The target is the molybdopterin synthase sulfur carrier subunit from Ogataea, or possibly one domain of it.

Target sequence: MVAVAIEYFGPAKTYTNGVAHERVELTEPATLNTLIQHVGRSYSSEFAQYIVSSCGVVVNEDYVETERIGIEFFGKNIALQSGDVVGIIPPVSSG

Starting antibody Fv, with heavy (H:) and light (L:) residues numbered sequentially along each chain: VH: QVQLVQSGAEVKKPGASVKLSCKASGYDFDHSSFHWVRQAPGQSLEWLGWIHLRFGYIQYSQKFQDRVTITRDTSARTSYMELSSLRSGDTAVYFCARISEEDDGGYLEYWGKGTLVTVSS VL: DIQMTQSPDSLAVSLGERATINCKSSQSLSLNDDSKNPFAWYQQKPGQPPKVLIYWATNRASGVPDRFSASGSGTDFTLTISSLQAADVAVYYCHQDFYDIHTFGQGTKVEIK

Co-folded model of the target and the binder:
């Protein structure tokens, strides 16, 4: 099991019903893809799609650069380790 | 467990700028965010903005966005708030604060002691 | 930013009587159909930072006496102190953090009559 933290910001919290952060345990091999699919199962497939299509994603301190072609492929080559922190950064919208 | 240590009092002239600091101590670094809130004597609380220490996510109050700049130094576990073009109405205690870690209701649970900024004309 | 307007600005209530404070937001704070509202009530006594009383609009924070209760959703919110005590003399603030932008109400000063 790989234990990671995930943090949600701004409009993303509409999908989480106000949850701003949580710890997630993933079976190995743990990747950003398996994390986002877990989020889709925990909340909704619509949220997973929103993350993939619209949000910046940060692993620790680095923005992920990956093709946004669907939940199935997003972040498949990005391994996660225990203690990693993932941030879900919605597009900026003044408010 | 978590302490927010703020820089010392400042006295400024109208038109100047002030830069305040807030250092987090304790081990709860990874989820640290810094909120800046001020309160003029006998007046209401005013939120200025916040920054996420790790991710750098920033939001500002619309009222202050043209005059306030919030930055962070992750290695120093410190946030800075700079307010420019000071006027007498900016005389206040400036707090840094952090939200609760539980369930993220967004409420401000941990507060620094505050820094008095006096703007005298 | 969302504006938060409290009423009244001040209120004097006899010991043991009910105190009621209202707060109205300039737009709905509901996150979804389940009425989750990122809304809180704070109490502030002189020389102290604020303390949260209520979060998610209706949830009493740990250690807060049950004489404090709150209701509301969307744009209209109410804090009730069912039987005012001397320790409840303070300024009360409503607060929202919709989409990570925070706003406080102007405050309501509660005094013993």
């Amino acid at each position: 099991m790989v234990a990671v933290a995930i943090e949600y910001f701004g409009p993303a919290k509409t999908y989480t019903n106000g949850v701003a952060h949580e710890r997630v345990e993933l079976t190995e091999p743990a990747t950003l893809n398996t994390l986002i699919q877990h989020v889709g199962r925990s909340y909704s497939s619509e949220f997973a799609q929103y993350i993939v299509s619209s949000c910046g994603v940060v692993v620790n301190e680095d923005y992920v650069e990956t093709e946004r072609i669907g939940i199935e492929f997003f972040g498949k080559n990005i391994a996660l380790q225990s203690g990693d922190v993932v941030g879900i950064i919605p597009p900026v919208s003044s408010g | 467990q978590v302490q927010l240590v703020q820089s010392g009092a400042e006295v400024k002239k109208p038109g100047a700028s002030v830069k305040l600091s807030c250092k987090a101590s304790g081990y709860d670094f990874d989820h640290s965010s810094f909120h800046w809130v001020r309160q003029a004597p006998g007046q209401s609380l005013e939120w200025l903005g916040w920054i996420h220490l790790r991710f750098g996510y920033i939001q500002y109050s619309q009222k202050f966005q043209d005059r306030v700049t919030i930055t962070r130094d992750t290695s120093a576990r410190t946030s800075y708030m700079e307010l420019s073009s000071l006027r007498s109405g900016d005389t206040a205690v400036y707090f840094c604060a952090r939200i609760s870690e539980e369930d993220d209701g967004g409420y401000l649970e941990y507060w620094g002691k505050g820094t008095l900024v006096t703007v005298s004309s | 930013d969302i504006q938060m307007t409290q009423s009244p600005d001040s209120l004097a209530v006899s010991l043991g009587e009910r105190a009621t404070i209202n707060c109205k937001s300039s737009q709905s704070l509901s996150l979804n159909d389940d009425s989750k509202n990122p809304f809180a009530w704070y109490q502030q006594k002189p020389g102290q930072p604020p303390k949260v009383l209520i979060y998610w609009a209706t949830n009493r924070a740990s250690g807060v006496p049950d004489r404090f209760s709150a209701s509301g959703s969307g744009t209209d919110f109410t804090l009730t102190i069912s039987s005012l005590q001397a320790a409840d003399v303070a300024v009360y603030y409503c607060h929202q953090d919709f989409y990570d932008i925070h706003t406080f109400g102007q405050g309501t000063k509660v005094e013993i009559k």

All structures and binding effects described here are inferred by computation, and none has been observed experimentally.

The first variant, H:Y57Q, is predicted to be neutral. In the starting design, this CDR-H2 tyrosine lies against the target's F9 and I89. Glutamine keeps the I89 contact, gives up F9 and forms a hydrogen bond to target Y63, while nearby H:F55 picks up target N60. The new polar contact may offset the loss of the ring. With no net gain, the starting sequence remains the working design.

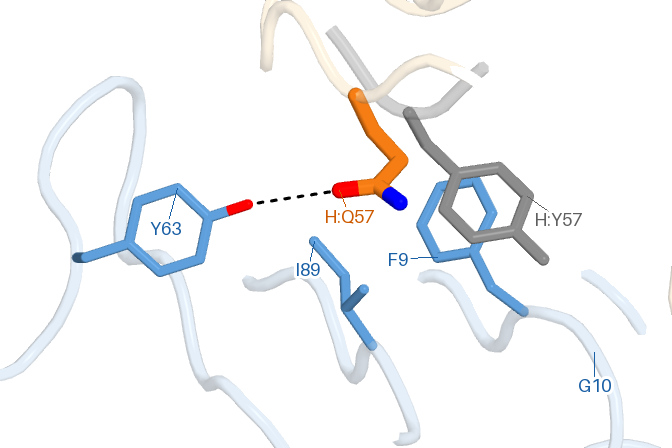
H:Y57Q beside target F9, G10, Y63 and I89, with the old side chain in gray, the new one in orange and target residues in blue. Dashes in these pictures mark polar contacts in a single prediction; the text goes by what most predictions agree on, which may be fewer bonds.

H:H31K underperforms the working design in silico. The CDR-H1 histidine rests against target E7, so a positive charge might seem a natural replacement. Yet the lysine makes no lasting contact with the target, and a new contact between L:Y99 and target T14 does not compensate. A long, flexible side chain can easily stay in solvent, and an opposite charge nearby does not guarantee a salt bridge. The histidine stays.

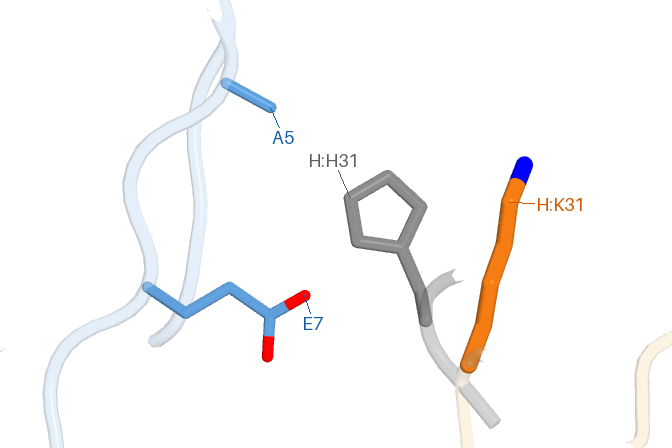
H:H31K with target A5 and E7.

For L:Y99F+L:D100S+L:I101M, all in CDR-L3, the predicted effect is strongly negative. In the working design, L:Y99 covers target G10 and P11, and L:I101 has no stable contact. L:D100 sits against G10, hydrogen-bonds to its backbone and forms a salt bridge with target K13. The variant cannot be placed reliably on the target, so its contacts are unknown. Serine is short and uncharged, which makes the loss of the aspartate's interactions a plausible cause, but the three mutations cannot be judged separately. None is kept.

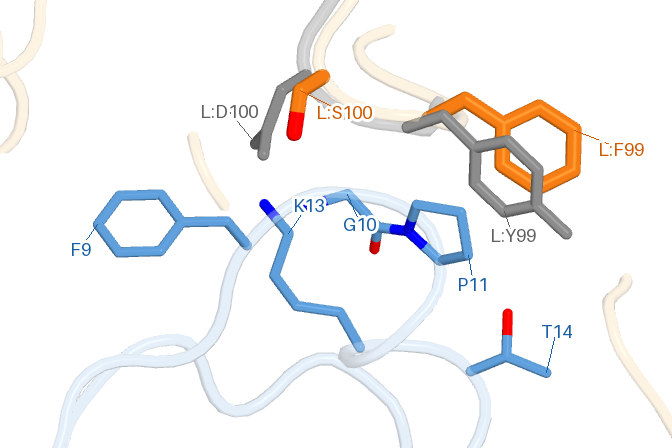
L:Y99F and L:D100S laid onto the working design's pose, with target F9, G10, P11, K13 and T14.

H:D104V+L:N32L+L:D100M is predicted to be highly deleterious, and it too lacks a trustworthy binding mode. Before mutation, H:D104 in CDR-H3 has no regular partner on the target, and L:N32 in CDR-L1 only grazes target T14 and N17. L:D100 is the one firmly engaged residue of the three, and methionine can reproduce neither its charge nor its hydrogen bonding. A second failure involving this aspartate strengthens the suspicion that it matters, without isolating it. The working design is unchanged.

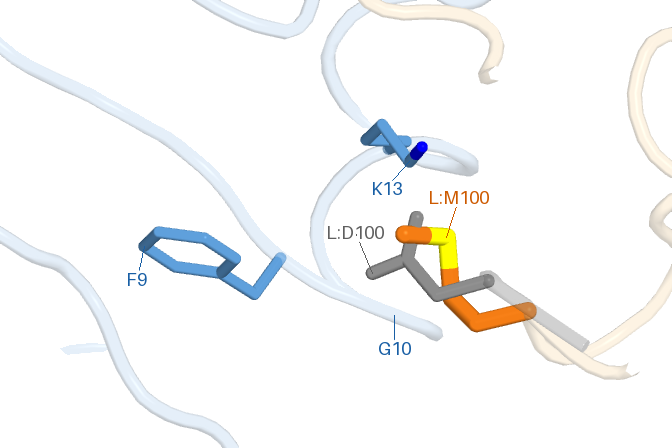
L:D100M laid onto the working design's pose, with target F9, G10 and K13.

The single mutation H:H52I is predicted to be harmful. This CDR-H2 histidine hydrogen-bonds to target E7 and leans against F9, two residues on the same face of a strand. Isoleucine retains F9 but no longer reaches E7. Its branched aliphatic side chain may be a poor shape for a site where a flat ring spans both neighbors, and it is not adopted.

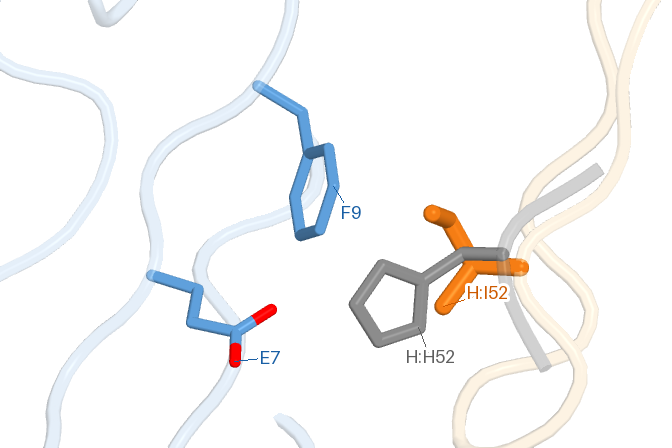
H:H52I with target E7 and F9.

H:F55Y+H:E101L+L:L31D underperforms by a wide margin in silico, with no dependable model of the complex. H:F55 normally nestles into a largely nonpolar patch formed by target F9, V58, V85, V86 and G87, with E7 at its edge. Tyrosine would bring a hydroxyl that needs both room and a polar partner. The other mutations alter H:E101, which has a backbone hydrogen bond with target H21, and put a charge at L:L31, which skims target K13, T14, N17 and G18. Any of these changes could contribute, and all are discarded.

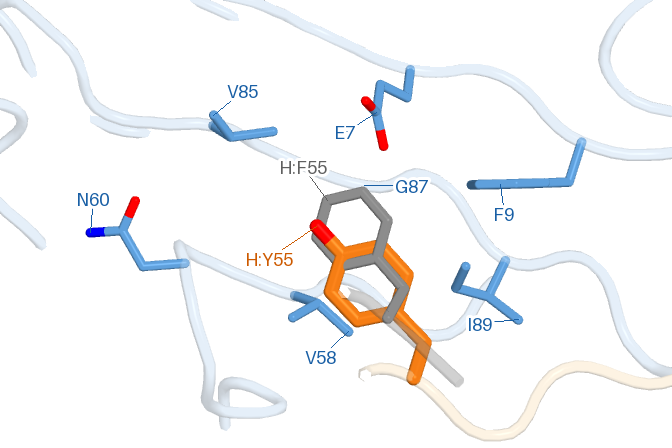
H:F55Y with target E7, F9, V58, N60, V85, G87 and I89.

The predicted effect of H:D104W is negative. The aspartate has no persistent target contact at this stage, whereas tryptophan reaches target V19, so the contacts alone do not explain the result. A bulky, partly exposed indole might disturb CDR-H3 by more than it gains from the valine. An added contact need not make a better design, and the aspartate is retained.

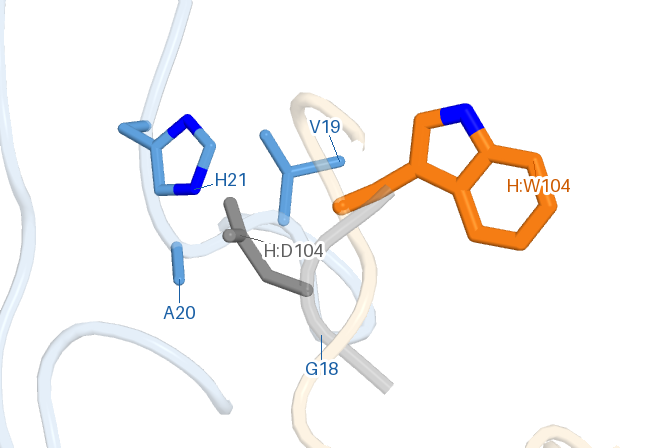
H:D104W with target G18, V19, A20 and H21.

H:R54D+H:F55G+H:E101S is predicted to be very harmful, and its position on the target is uncertain. Glycine removes the whole H:F55 ring from the nonpolar patch. H:R54, which lies against target V85, becomes a short acid in a region that already holds target E7 and E61. Serine could in principle preserve the backbone hydrogen bond of H:E101. The CDR-H2 changes are therefore the likelier culprits, though that is an inference, and the variant is set aside.

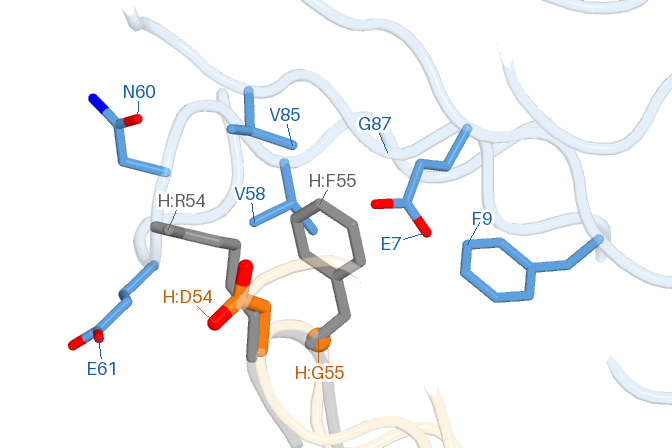
H:F55G and H:R54D laid onto the working design's pose, with target E7, F9, V58, N60, E61, V85 and G87.

H:H52F outperforms the working design in silico. Phenylalanine cannot make the histidine's hydrogen bond to target E7, but its ring lies against both E7 and F9. Elsewhere, H:F55 gains target N60 and H:H31 loses its contact with E7. The comparison with isoleucine is instructive: both replacements give up the hydrogen bond, but only the aromatic one stays in touch with both target residues. A flat ring across the strand thus seems to matter more than the polar bond. H:H52F enters the working design.

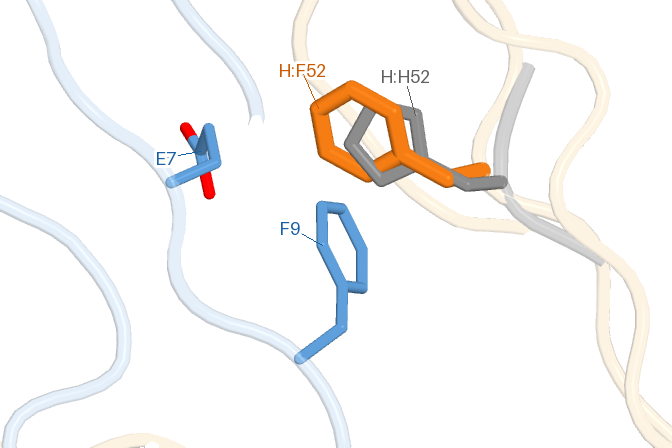
H:H52F with target E7 and F9.

Against this updated design, H:R54H+H:F55E+L:D34T is predicted to be strongly deleterious. H:R54 now hydrogen-bonds to target N60 and contacts V85, whereas histidine only brushes N60 and E61. Glutamate at H:55 still meets target F9, V58 and G87, but loses N60, V85 and V86 and places its negative charge close to E7. In CDR-L1, threonine preserves the contact and hydrogen bond that L:D34 makes with target N17. Charge repulsion and a poorly filled nonpolar patch offer a likely explanation, perhaps compounded by the loss of the arginine. The mutations are not carried forward.

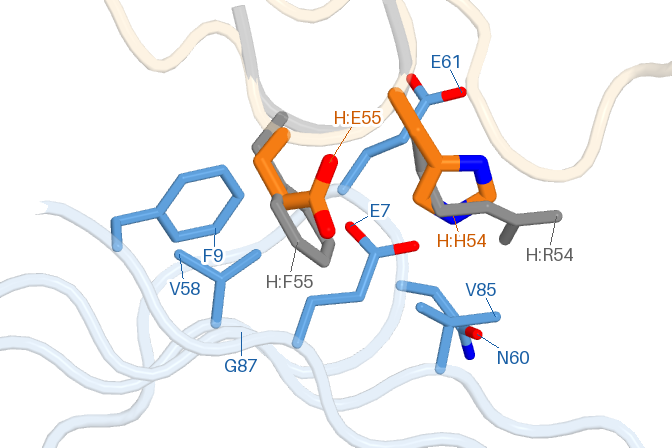
H:F55E and H:R54H with target E7, F9, V58, N60, E61, V85 and G87.

H:W50I has a negative predicted effect. The CDR-H2 tryptophan presses against target F9, and the smaller isoleucine falls out of contact. The neighbors rearrange: H:R54 gains a salt bridge with target E7, H:F55 reaches I89 and H:Y57 reaches G10, while H:F52 loses E7 and both H:R54 and H:F55 slip off N60. Even with a new salt bridge, the shifted interface apparently cannot make up for the missing indole, so the tryptophan stays.

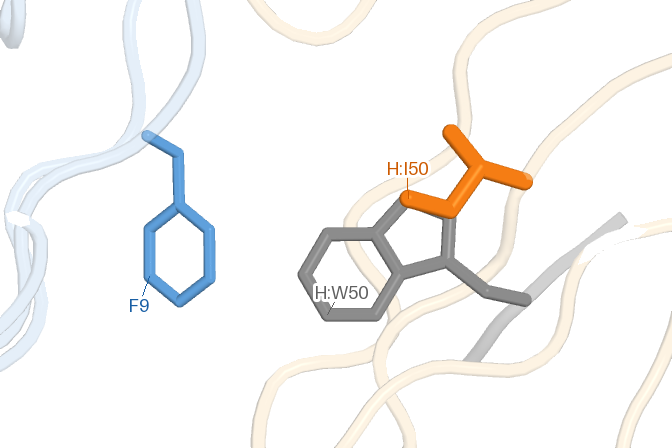
H:W50I with target F9.

H:D103E is predicted to be harmless, though no improvement. The CDR-H3 aspartate only just reaches target H21, and the longer glutamate settles against H21 and E22. Any benefit from the extra contact may be canceled by greater flexibility or by proximity to another acid. The working design keeps the aspartate.

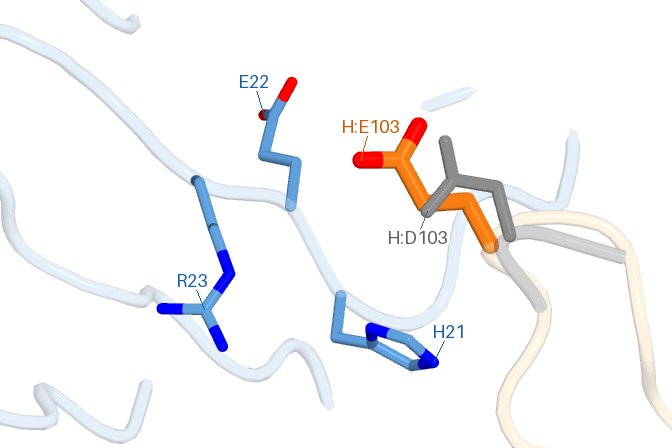
H:D103E with target H21, E22 and R23.

L:Y99E is predicted to be beneficial. In the working design, the tyrosine covers target G10 and P11 and also hydrogen-bonds to T14. Glutamate keeps G10 and P11 without that bond, and H:R54 loses its close contact with target N60. These changes do not account for the gain. An acid may suit the neighborhood of target K13, but no salt bridge from this glutamate is seen. The position evidently does not need a ring, and L:Y99E joins the working design.

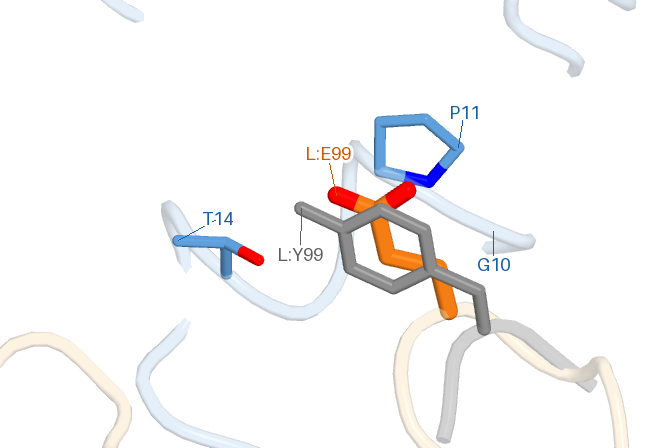
L:Y99E with target G10, P11 and T14.

H:I99E+H:G105S+L:N32L outperforms that design in silico. Neither CDR-H3 position holds a contact with the target before or after mutation, although neighboring H:D104 now lies against target A20, perhaps because the loop is reshaped. Leucine at L:32 gives up the asparagine's hydrogen bond to the backbone of target T14, keeps the backbone hydrogen bond with N17, and fits against Y15 and N17. A nonpolar side chain suits the face of a tyrosine, but the credit belongs to the combination. L:N32L was also part of the poorly performing variant containing L:D100M, a reminder that a group's result says little about each member. All three mutations are carried forward.

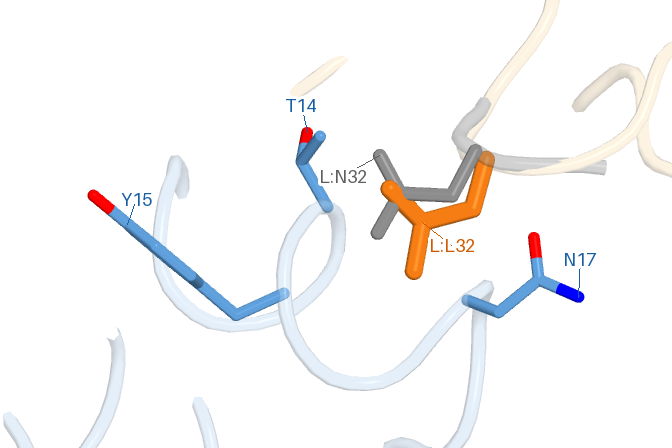
L:N32L with target T14, Y15 and N17.

H:E101D makes no appreciable predicted difference. At this point the CDR-H3 glutamate makes only glancing contact with target H21, and the shorter aspartate does the same. H:H31, which is touching target E7 again in the working design, loses that contact. A conservative change at the rim seems to matter little, and the glutamate is retained.

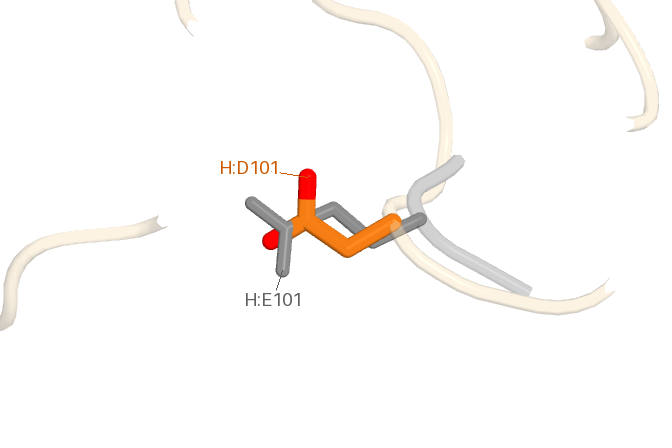
H:E101D, with no target residue close enough to be drawn.

The best design overall carries H:H52F+H:I99E+H:G105S+L:N32L+L:Y99E. It far outperforms the starting design in silico, and its interface is modelled with confidence.

Final sequence: VH: QVQLVQSGAEVKKPGASVKLSCKASGYDFDHSSFHWVRQAPGQSLEWLGWIFLRFGYIQYSQKFQDRVTITRDTSARTSYMELSSLRSGDTAVYFCARESEEDDSGYLEYWGKGTLVTVSS VL: DIQMTQSPDSLAVSLGERATINCKSSQSLSLLDDSKNPFAWYQQKPGQPPKVLIYWATNRASGVPDRFSASGSGTDFTLTISSLQAADVAVYYCHQDFEDIHTFGQGTKVEIK

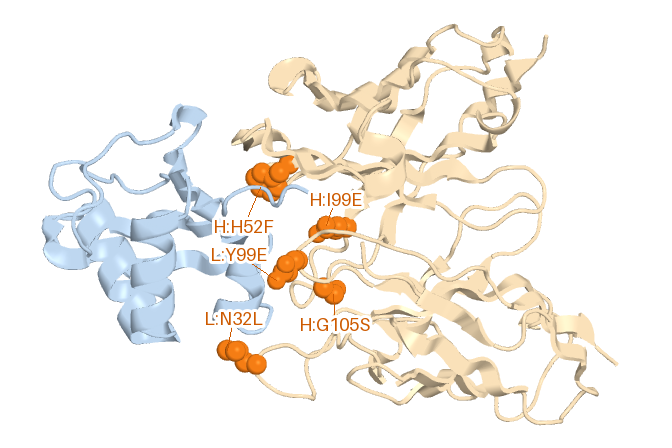
The final complex, with the target in pale blue, the binder in pale orange and the side chains that differ from the start as orange spheres.

The predictions favor a binder that surrounds target F9 with aromatic side chains. Tryptophan at H:50 and phenylalanine at H:52 both do better than isoleucine, and H:F55 extends the cluster over target V58 and G87. Every variant that changes H:F55 fares much worse, though always with other mutations present. H:57 accepts tyrosine or glutamine beside target I89. At target E7, histidine is preferred to lysine at H:31 and forms a hydrogen bond in the final model.

On the light-chain side, the predictions favor keeping L:D100, which pairs with target K13 and the G10 backbone, and placing glutamate at L:99 beside G10 and P11. CDR-L1 gathers around target N17, with leucine at L:32 reaching Y15 as part of a favorable combination, while L:W56 covers G18. In CDR-H3, aspartate is preferred to tryptophan at H:104, and in the final model it hydrogen-bonds to target H21 and the A20 backbone. Either acid serves at H:101 and H:103.

The changes to avoid, on these predictions, are aliphatic replacements for the rings at H:50 and H:52, and tryptophan at H:104. On the weaker evidence of combined mutations, it is also best to avoid an acid or glycine at H:55 and the loss of the aspartate facing target K13.